Researcher: The target is a bacterial YgiT-type zinc finger domain-containing protein: MKITKSHNLCPLCGGTKKKGKTIFAVDLGFGVVVVREVPATVCSQCGADWIGDSVAKKLEKIVEEARKRHNLVEVMSLSK

The starting nanobody, numbered sequentially, is: QVQLVESGGGLVQAGGSLRLSCAASGATAILRAMTWFRQAPGKEREFVAAVYLNTGSTTYLPSVKGRFTISRDNAKNTVYLQMSSLKPEDTAVYYCGGSRSSGPLPDDDNGYWGQGTQVTVSS

Structure prediction before any mutation:
């Protein structure tokens, strides 16, 4: 499996990657954070996603703040 | 931001073993997978092994399956690559990669990368 990527093709299944939205979820041990409506490139065939740097910075802040709150479950949307 | 630092590389004779480590720091809670890649002189970087942090599931480059094992330390943000039965063709710079995405392979725009650690296997 090579890491050389095709800009338009999914390395997992060969399907077309297109701009879309995904759900980002992490288990922090004490709780779960779910972020809906996350901009990403998504494979039209298998649904794998790739989240770019600017969106990742937003997710990093959300997760770090959730770690401080220690809630059992947090669900939010980037699109509101 | 996530920082990845590799260690454990070195010179080893064919048939020998090495254990590589990758320490993650910063906003590590967003990581969904950690990977090892390698790049030999004059070749493209190639995938070696990955572990999915939510399930513990692993995948390997076919040529290293059975010889290399990726694992993680639950108490630390550290992933290991145990390499055994090393061959001269395993000589490369080994890079740790991290993914915030559900795709198992990080790409230039969607992942985090370490600086690499040299592994040299002499015949």
């Amino acid at each position: 499996m090579k890491i050389t990527k095709s800009h338009n093709l999914c390395p997992l299944c060969g399907g077309t990657k297109k701009k879309g939205k995904t759900i980002f979820a992490v288990d922090l041990g004490f709780g779960v954070v779910v972020v809906r409506e996350v901009p990403a490139t998504v494979c039209s065939q298998c649904g794998a996603d790739w989240i770019g740097d600017s969106v990742a910075k937003k997710l990093e802040k959300i997760v770090e703040e959730a770690r401080k709150r220690h809630n059992l479950v947090e669900v939010m949307s980037l699109s509101k | 931001q996530v920082q990845l630092v590799e260690s454990g590389g070195g010179l080893v004779q064919a048939g020998g073993s090495l254990r590589l480590s990758c320490a993650a720091s910063g906003a590590t809670a967003i990581l969904r997978a950690m990977t090892w890649f390698r790049q030999a002189p004059g070749k493209e970087r190639e995938f070696v092994a990955a572990v999915y942090l939510n399930t513990g599931s692993t995948t390997y480059l076919p040529s290293v399956k059975g010889r290399f094992t990726i694992s993680r330390d639950n108490a630390k943000n550290t992933v290991y690559l145990q390499m055994s039965s090393l061959k001269p063709e395993d000589t490369a710079v080994y890079y740790c990669g991290g993914s915030r995405s559900s795709g198992p392979l990080p790409d230039d725009d969607n992942g985090y990368w370490g600086q690499g650690t040299q592994v040299t296997v002499s015949s």

Modeller: Every structure and binding outcome here is computed, not measured.

Researcher: The first design pairs S102P with D107E in the binder's CDR3. S102 hydrogen-bonds to target D49, while D107 grazes K5 and K17. Do they help or harm predicted binding?

Modeller: They harm it greatly, leaving no reliable pose. Proline lacks serine's hydroxyl and backbone NH, which could matter beside D49, but neither mutation is isolated.

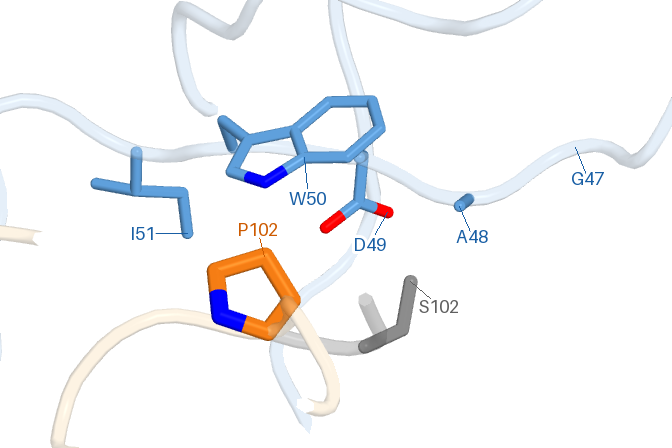
S102P near target D49 and W50, with the old side chain gray, the new orange and target residues blue. Throughout, dashed lines are the polar contacts of just the one model drawn; only those that persist from model to model count as bonds in the text.

Researcher: D107E now comes with I30W. In CDR1, I30 rests against target F24, E60 and V63. Does the pair disrupt association?

Modeller: Yes, severely: the prediction finds no dependable complex. Tryptophan may be too bulky there, though D107E could be responsible.

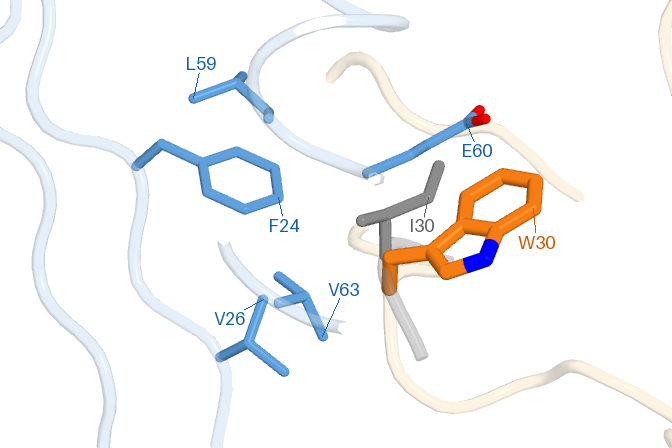
I30W near target F24, E60 and V63.

Researcher: R32, also in CDR1, lies against target F24. Does R32W leave binding intact?

Modeller: No, predicted binding is badly impaired, and the binder's placement is uncertain. A rigid, neutral ring probably cannot replace arginine's flexible, charged chain.

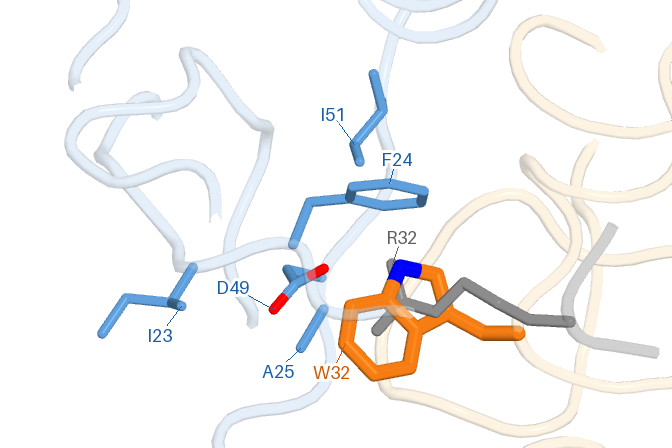
R32W near target F24 and D49.

Researcher: In CDR3, N110 touches target I51 and hydrogen-bonds to the G52 backbone. Tell me plainly whether N110T helps or harms.

Modeller: Neither, really, in the prediction. Threonine touches target W50 instead, perhaps offsetting the lost contacts. The starting sequence remains the working design.

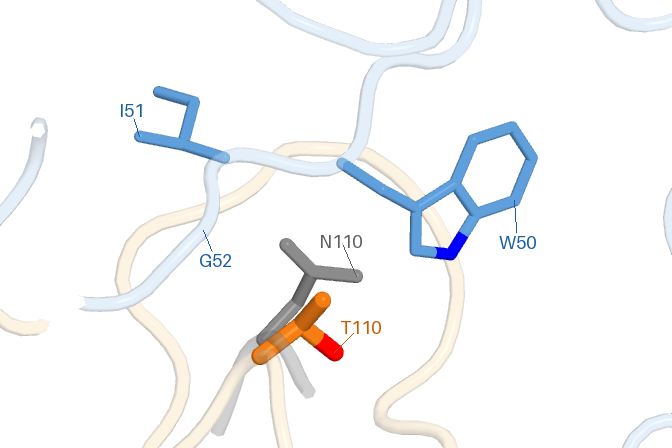
N110T near target W50, I51 and G52.

Researcher: Do I30L and N110V, changing the contacts with target F24 and I51 respectively, disrupt association?

Modeller: Yes, predicted association weakens, with no trustworthy pose. Leucine branches differently from isoleucine and valine has no polar group; either might matter.

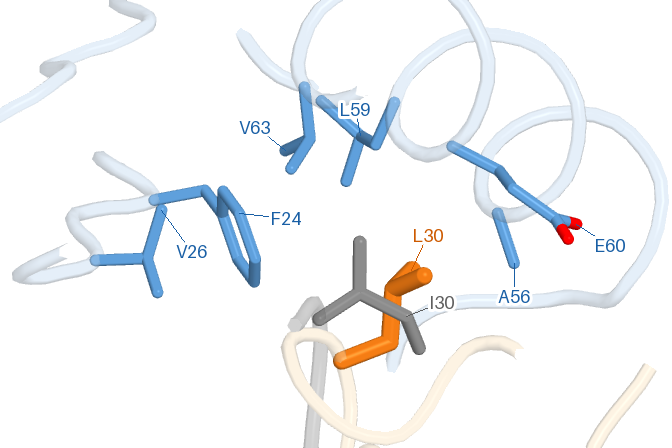
I30L near target F24, L59 and V63.

Researcher: Y112 in CDR3 hydrogen-bonds to target E60. Does Y112G leave binding intact?

Modeller: No, modelled binding falls sharply and no clear pose emerges. Glycine removes the ring and its hydroxyl, likely costing that bond and loosening the loop.

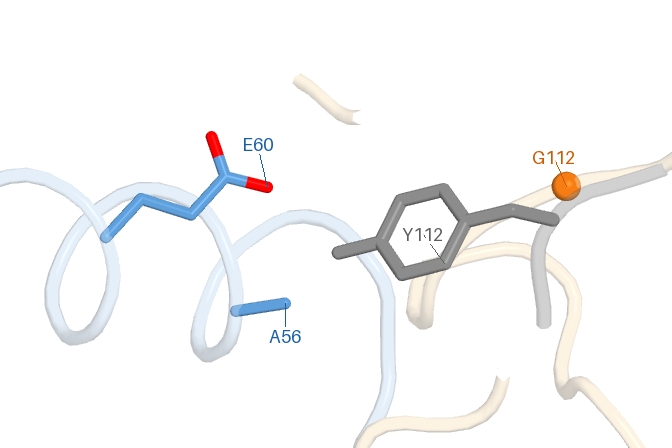
Y112G overlaid on the earlier pose, near target A56 and E60.

Researcher: CDR3's R100 lies along target I51 and A56, bonds to the I51 backbone and forms a salt bridge with D53. Does R100N help or harm?

Modeller: It harms predicted binding greatly, leaving the complex ill-defined. Asparagine is probably too short to cover that surface.

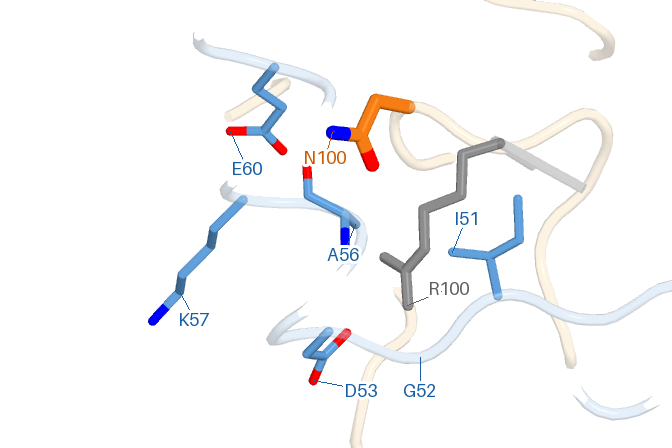
R100N overlaid on the earlier pose, near target I51, D53 and A56.

Researcher: CDR1's A29 brushes target V26, L28, V63 and R67; CDR3's D109 brushes D53. Do A29V and D109I disrupt association?

Modeller: Yes, heavily, with no convincing pose predicted. Such faint contacts don't explain the loss, and either mutation could cause it.

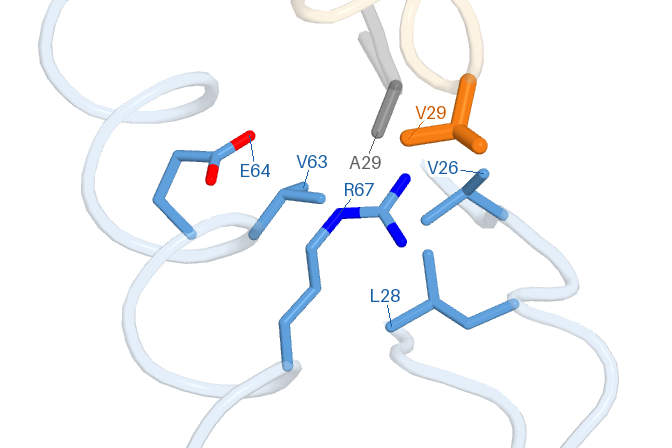
A29V near target V26, L28 and V63.

Researcher: N54 in CDR2 has no consistent target contact, whereas R100 has its salt bridge to target D53. Do N54M and R100Y leave binding intact?

Modeller: Yes, and they improve it in the prediction, making this the working design. M54 reaches target A25, V26 and D27, while Y100 covers I51 and A56. Methionine plausibly adds nonpolar contact along that strand, and tyrosine has the reach asparagine lacked. The credit cannot be divided.

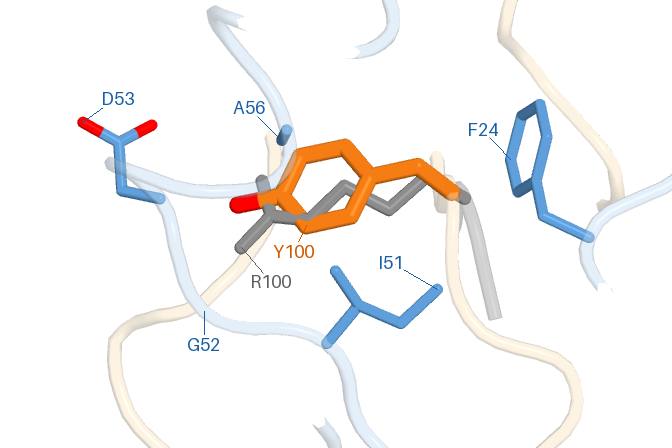
R100Y near target I51, D53 and A56.

Researcher: In this working design, R32 touches target F24 and forms a salt bridge with D49. Tell me whether R32A helps or harms.

Modeller: It harms predicted binding greatly, and no pose is reliable. With tryptophan also failing, the site seems to need arginine's combination of reach and positive charge.

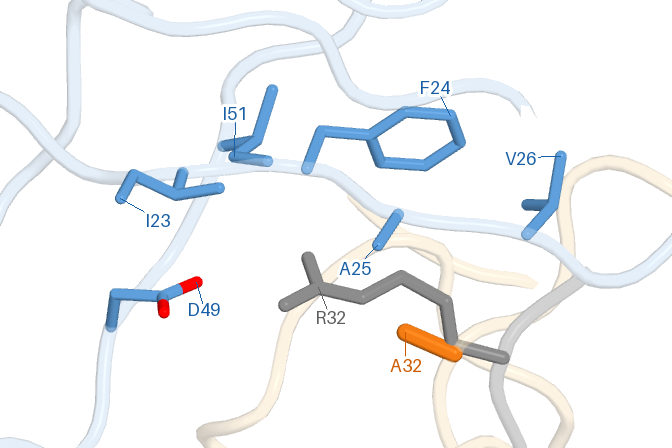
R32A near target F24 and D49.

Researcher: CDR3's S101 touches target W50 and hydrogen-bonds to the I51 backbone; Y112 bonds to E60. Do S101Y and Y112V disrupt association?

Modeller: Yes, drastically: the model cannot place the binder with confidence. Tyrosine may crowd position 101, and valine cannot supply the hydroxyl for E60. Either could suffice.

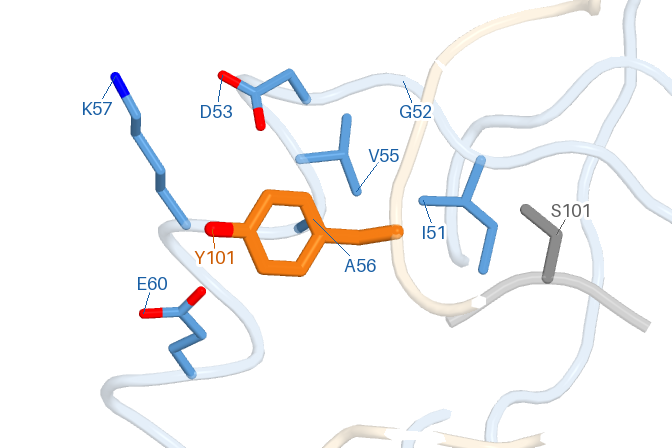
S101Y overlaid on the earlier pose, near target I51, D53 and A56.

Researcher: Binder G103 forms a backbone-to-backbone hydrogen bond with target D49. Does G103I, with S101T beside target W50, leave binding intact?

Modeller: No, predicted binding is impaired. I103 meets target L12 and W50, and T101 still touches W50, but both positions lose their hydrogen bonds. S102 also loses a bond to D49, and P104 leaves P11 and L12. Together, the branched side chains probably displace the loop from the target's strand.

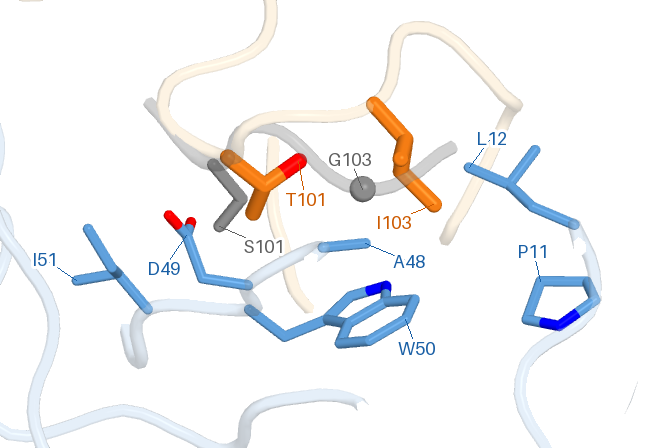
G103I and S101T near target L12, D49, W50 and I51.

Researcher: Further along CDR3, P104 contacts target P11, L12 and W50, with a backbone bond to W50. P106 has no regular contact. Do P104V and P106L help or harm?

Modeller: They help predicted binding, and both enter the working design. V104 makes no lasting contact, while L106 settles against target P11. Removing the prolines may let the loop rearrange to suit this hydrophobic patch, though neither mutation is tested alone.

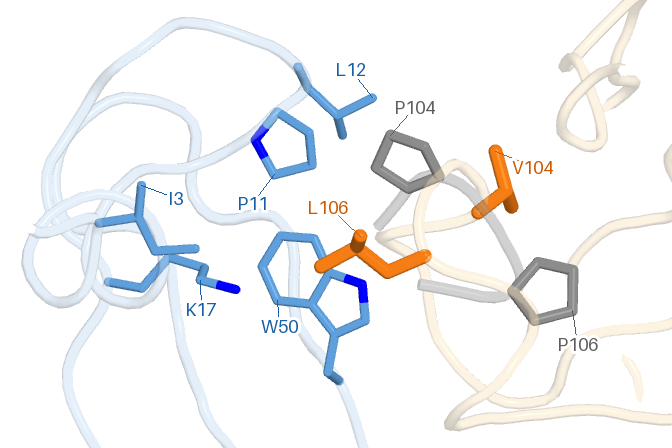
P104V and P106L near target P11, L12 and W50.

Researcher: S102 hydrogen-bonds to both the backbone and side chain of target D49. Does S102D disrupt association?

Modeller: Yes, predicted association weakens. The bonds involving backbone survive and V104 gains target L12, but the bond between side chains gives way to neighbouring negative charges, which likely repel.

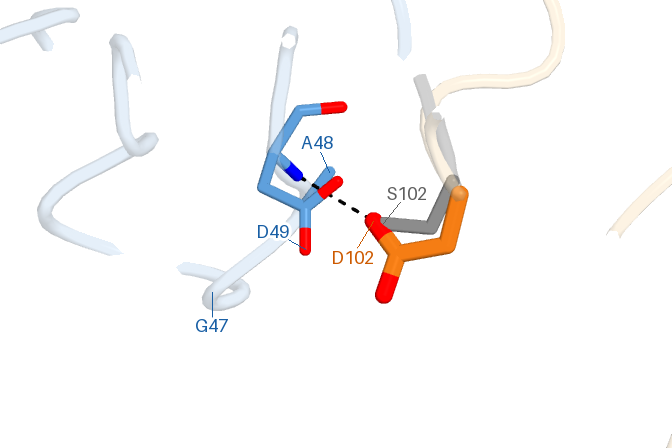
S102D near target A48 and D49.

Researcher: Does G103W alone, where glycine pairs with the target's D49 backbone, leave binding intact?

Modeller: No, modelled binding suffers. Tryptophan contacts target P11, L12 and W50, but the backbone bond disappears and L106 loses P11. As with isoleucine, added bulk seems a poor trade for close backbone pairing.

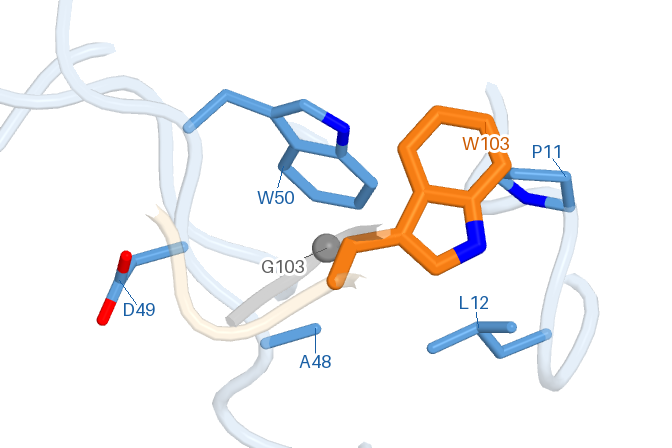
G103W near target P11, L12, D49 and W50.

Researcher: L106 rests on target P11. Tell me whether L106H helps or harms.

Modeller: Neither, really, as predicted. Histidine keeps P11 and adds target K5. Binder D109 gains contact and a hydrogen bond with W50, while S102 loses a bond to D49. These shifts may cancel, and leucine stays.

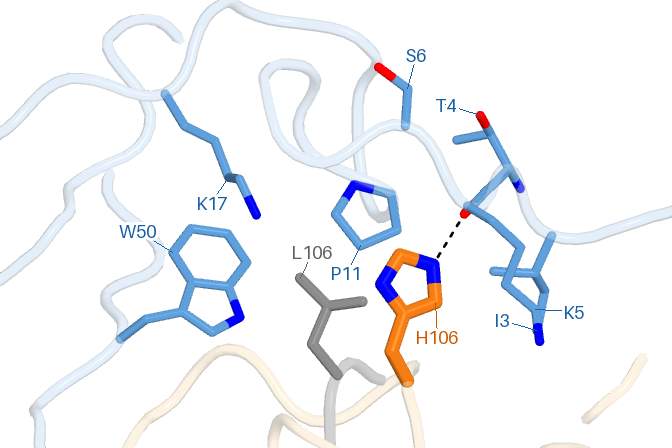
L106H near target K5, P11 and W50.

Researcher: T55 in CDR2 makes no persistent target contact. Does T55S disrupt association?

Modeller: No, predicted association is promoted, so it joins the working design. Serine stays clear of the target too, although binder D108 now touches target W50. The contacts offer no direct explanation.

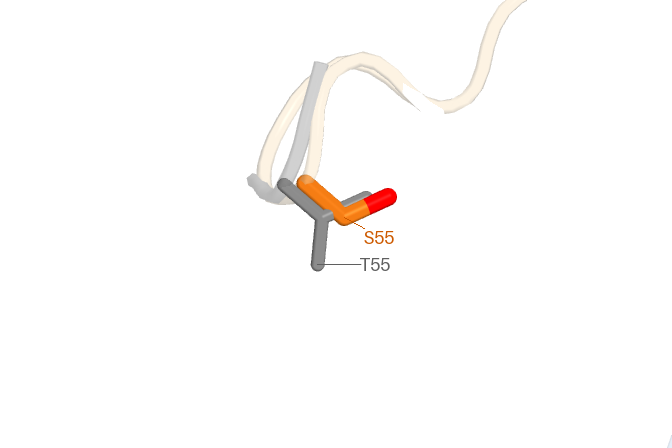
T55S, with no target residue close enough to draw.

Researcher: A33 in CDR1 also lacks a regular target contact. Does A33R leave binding intact?

Modeller: No, it impairs predicted binding. Arginine finds no stable partner on the target, while L106 shifts to target I3, losing P11, L12 and its backbone bond to W50. The larger side chain may push CDR3 aside.

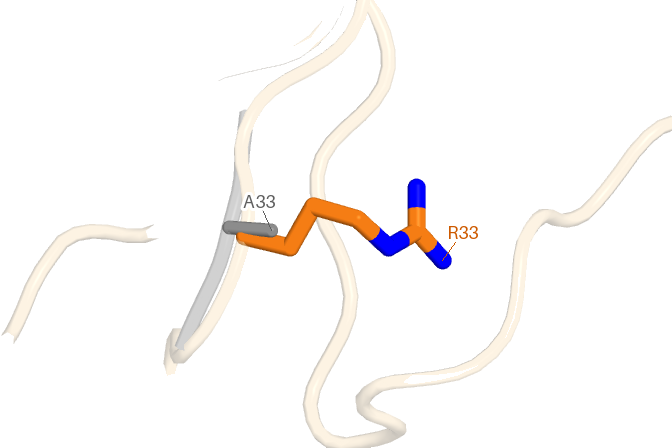
A33R, with no target residue close enough to draw.

Researcher: Which design is best overall?

Modeller: The one carrying N54M, T55S, R100Y, P104V and P106L: QVQLVESGGGLVQAGGSLRLSCAASGATAILRAMTWFRQAPGKEREFVAAVYLMSGSTTYLPSVKGRFTISRDNAKNTVYLQMSSLKPEDTAVYYCGGSYSSGVLLDDDNGYWGQGTQVTVSS

It is predicted to bind far better than the start, with a confidently modelled interface.

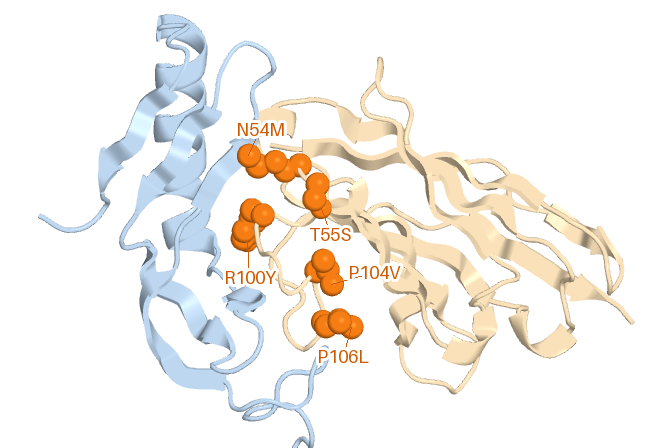
The final complex, with the target pale blue, the binder pale orange and mutated side chains as orange spheres.

Researcher: What does this target want from a binder?

Modeller: The predictions favor small CDR3 residues, S101, S102 and G103, hydrogen-bonded along the target's strand from D49 to I51. They favor arginine at 32 for target F24 and D49, tyrosine at 112 for E60, and a long or aromatic residue at 100 covering I51 and A56.

Nonpolar side chains appear to suit the surroundings: I30 against target F24 and L59, M54 along A25 to D27, and L106 against P11 and L12, although histidine does about as well there. In the final model, binder D107 also forms a salt bridge with target K17, and D108 touches W50.

The predictions argue against bulk at 103, negative charge at 102, arginine at 33, and much smaller side chains at 32, 100 or 112. Extra contacts seem of little use when they cost the backbone pairing with target D49.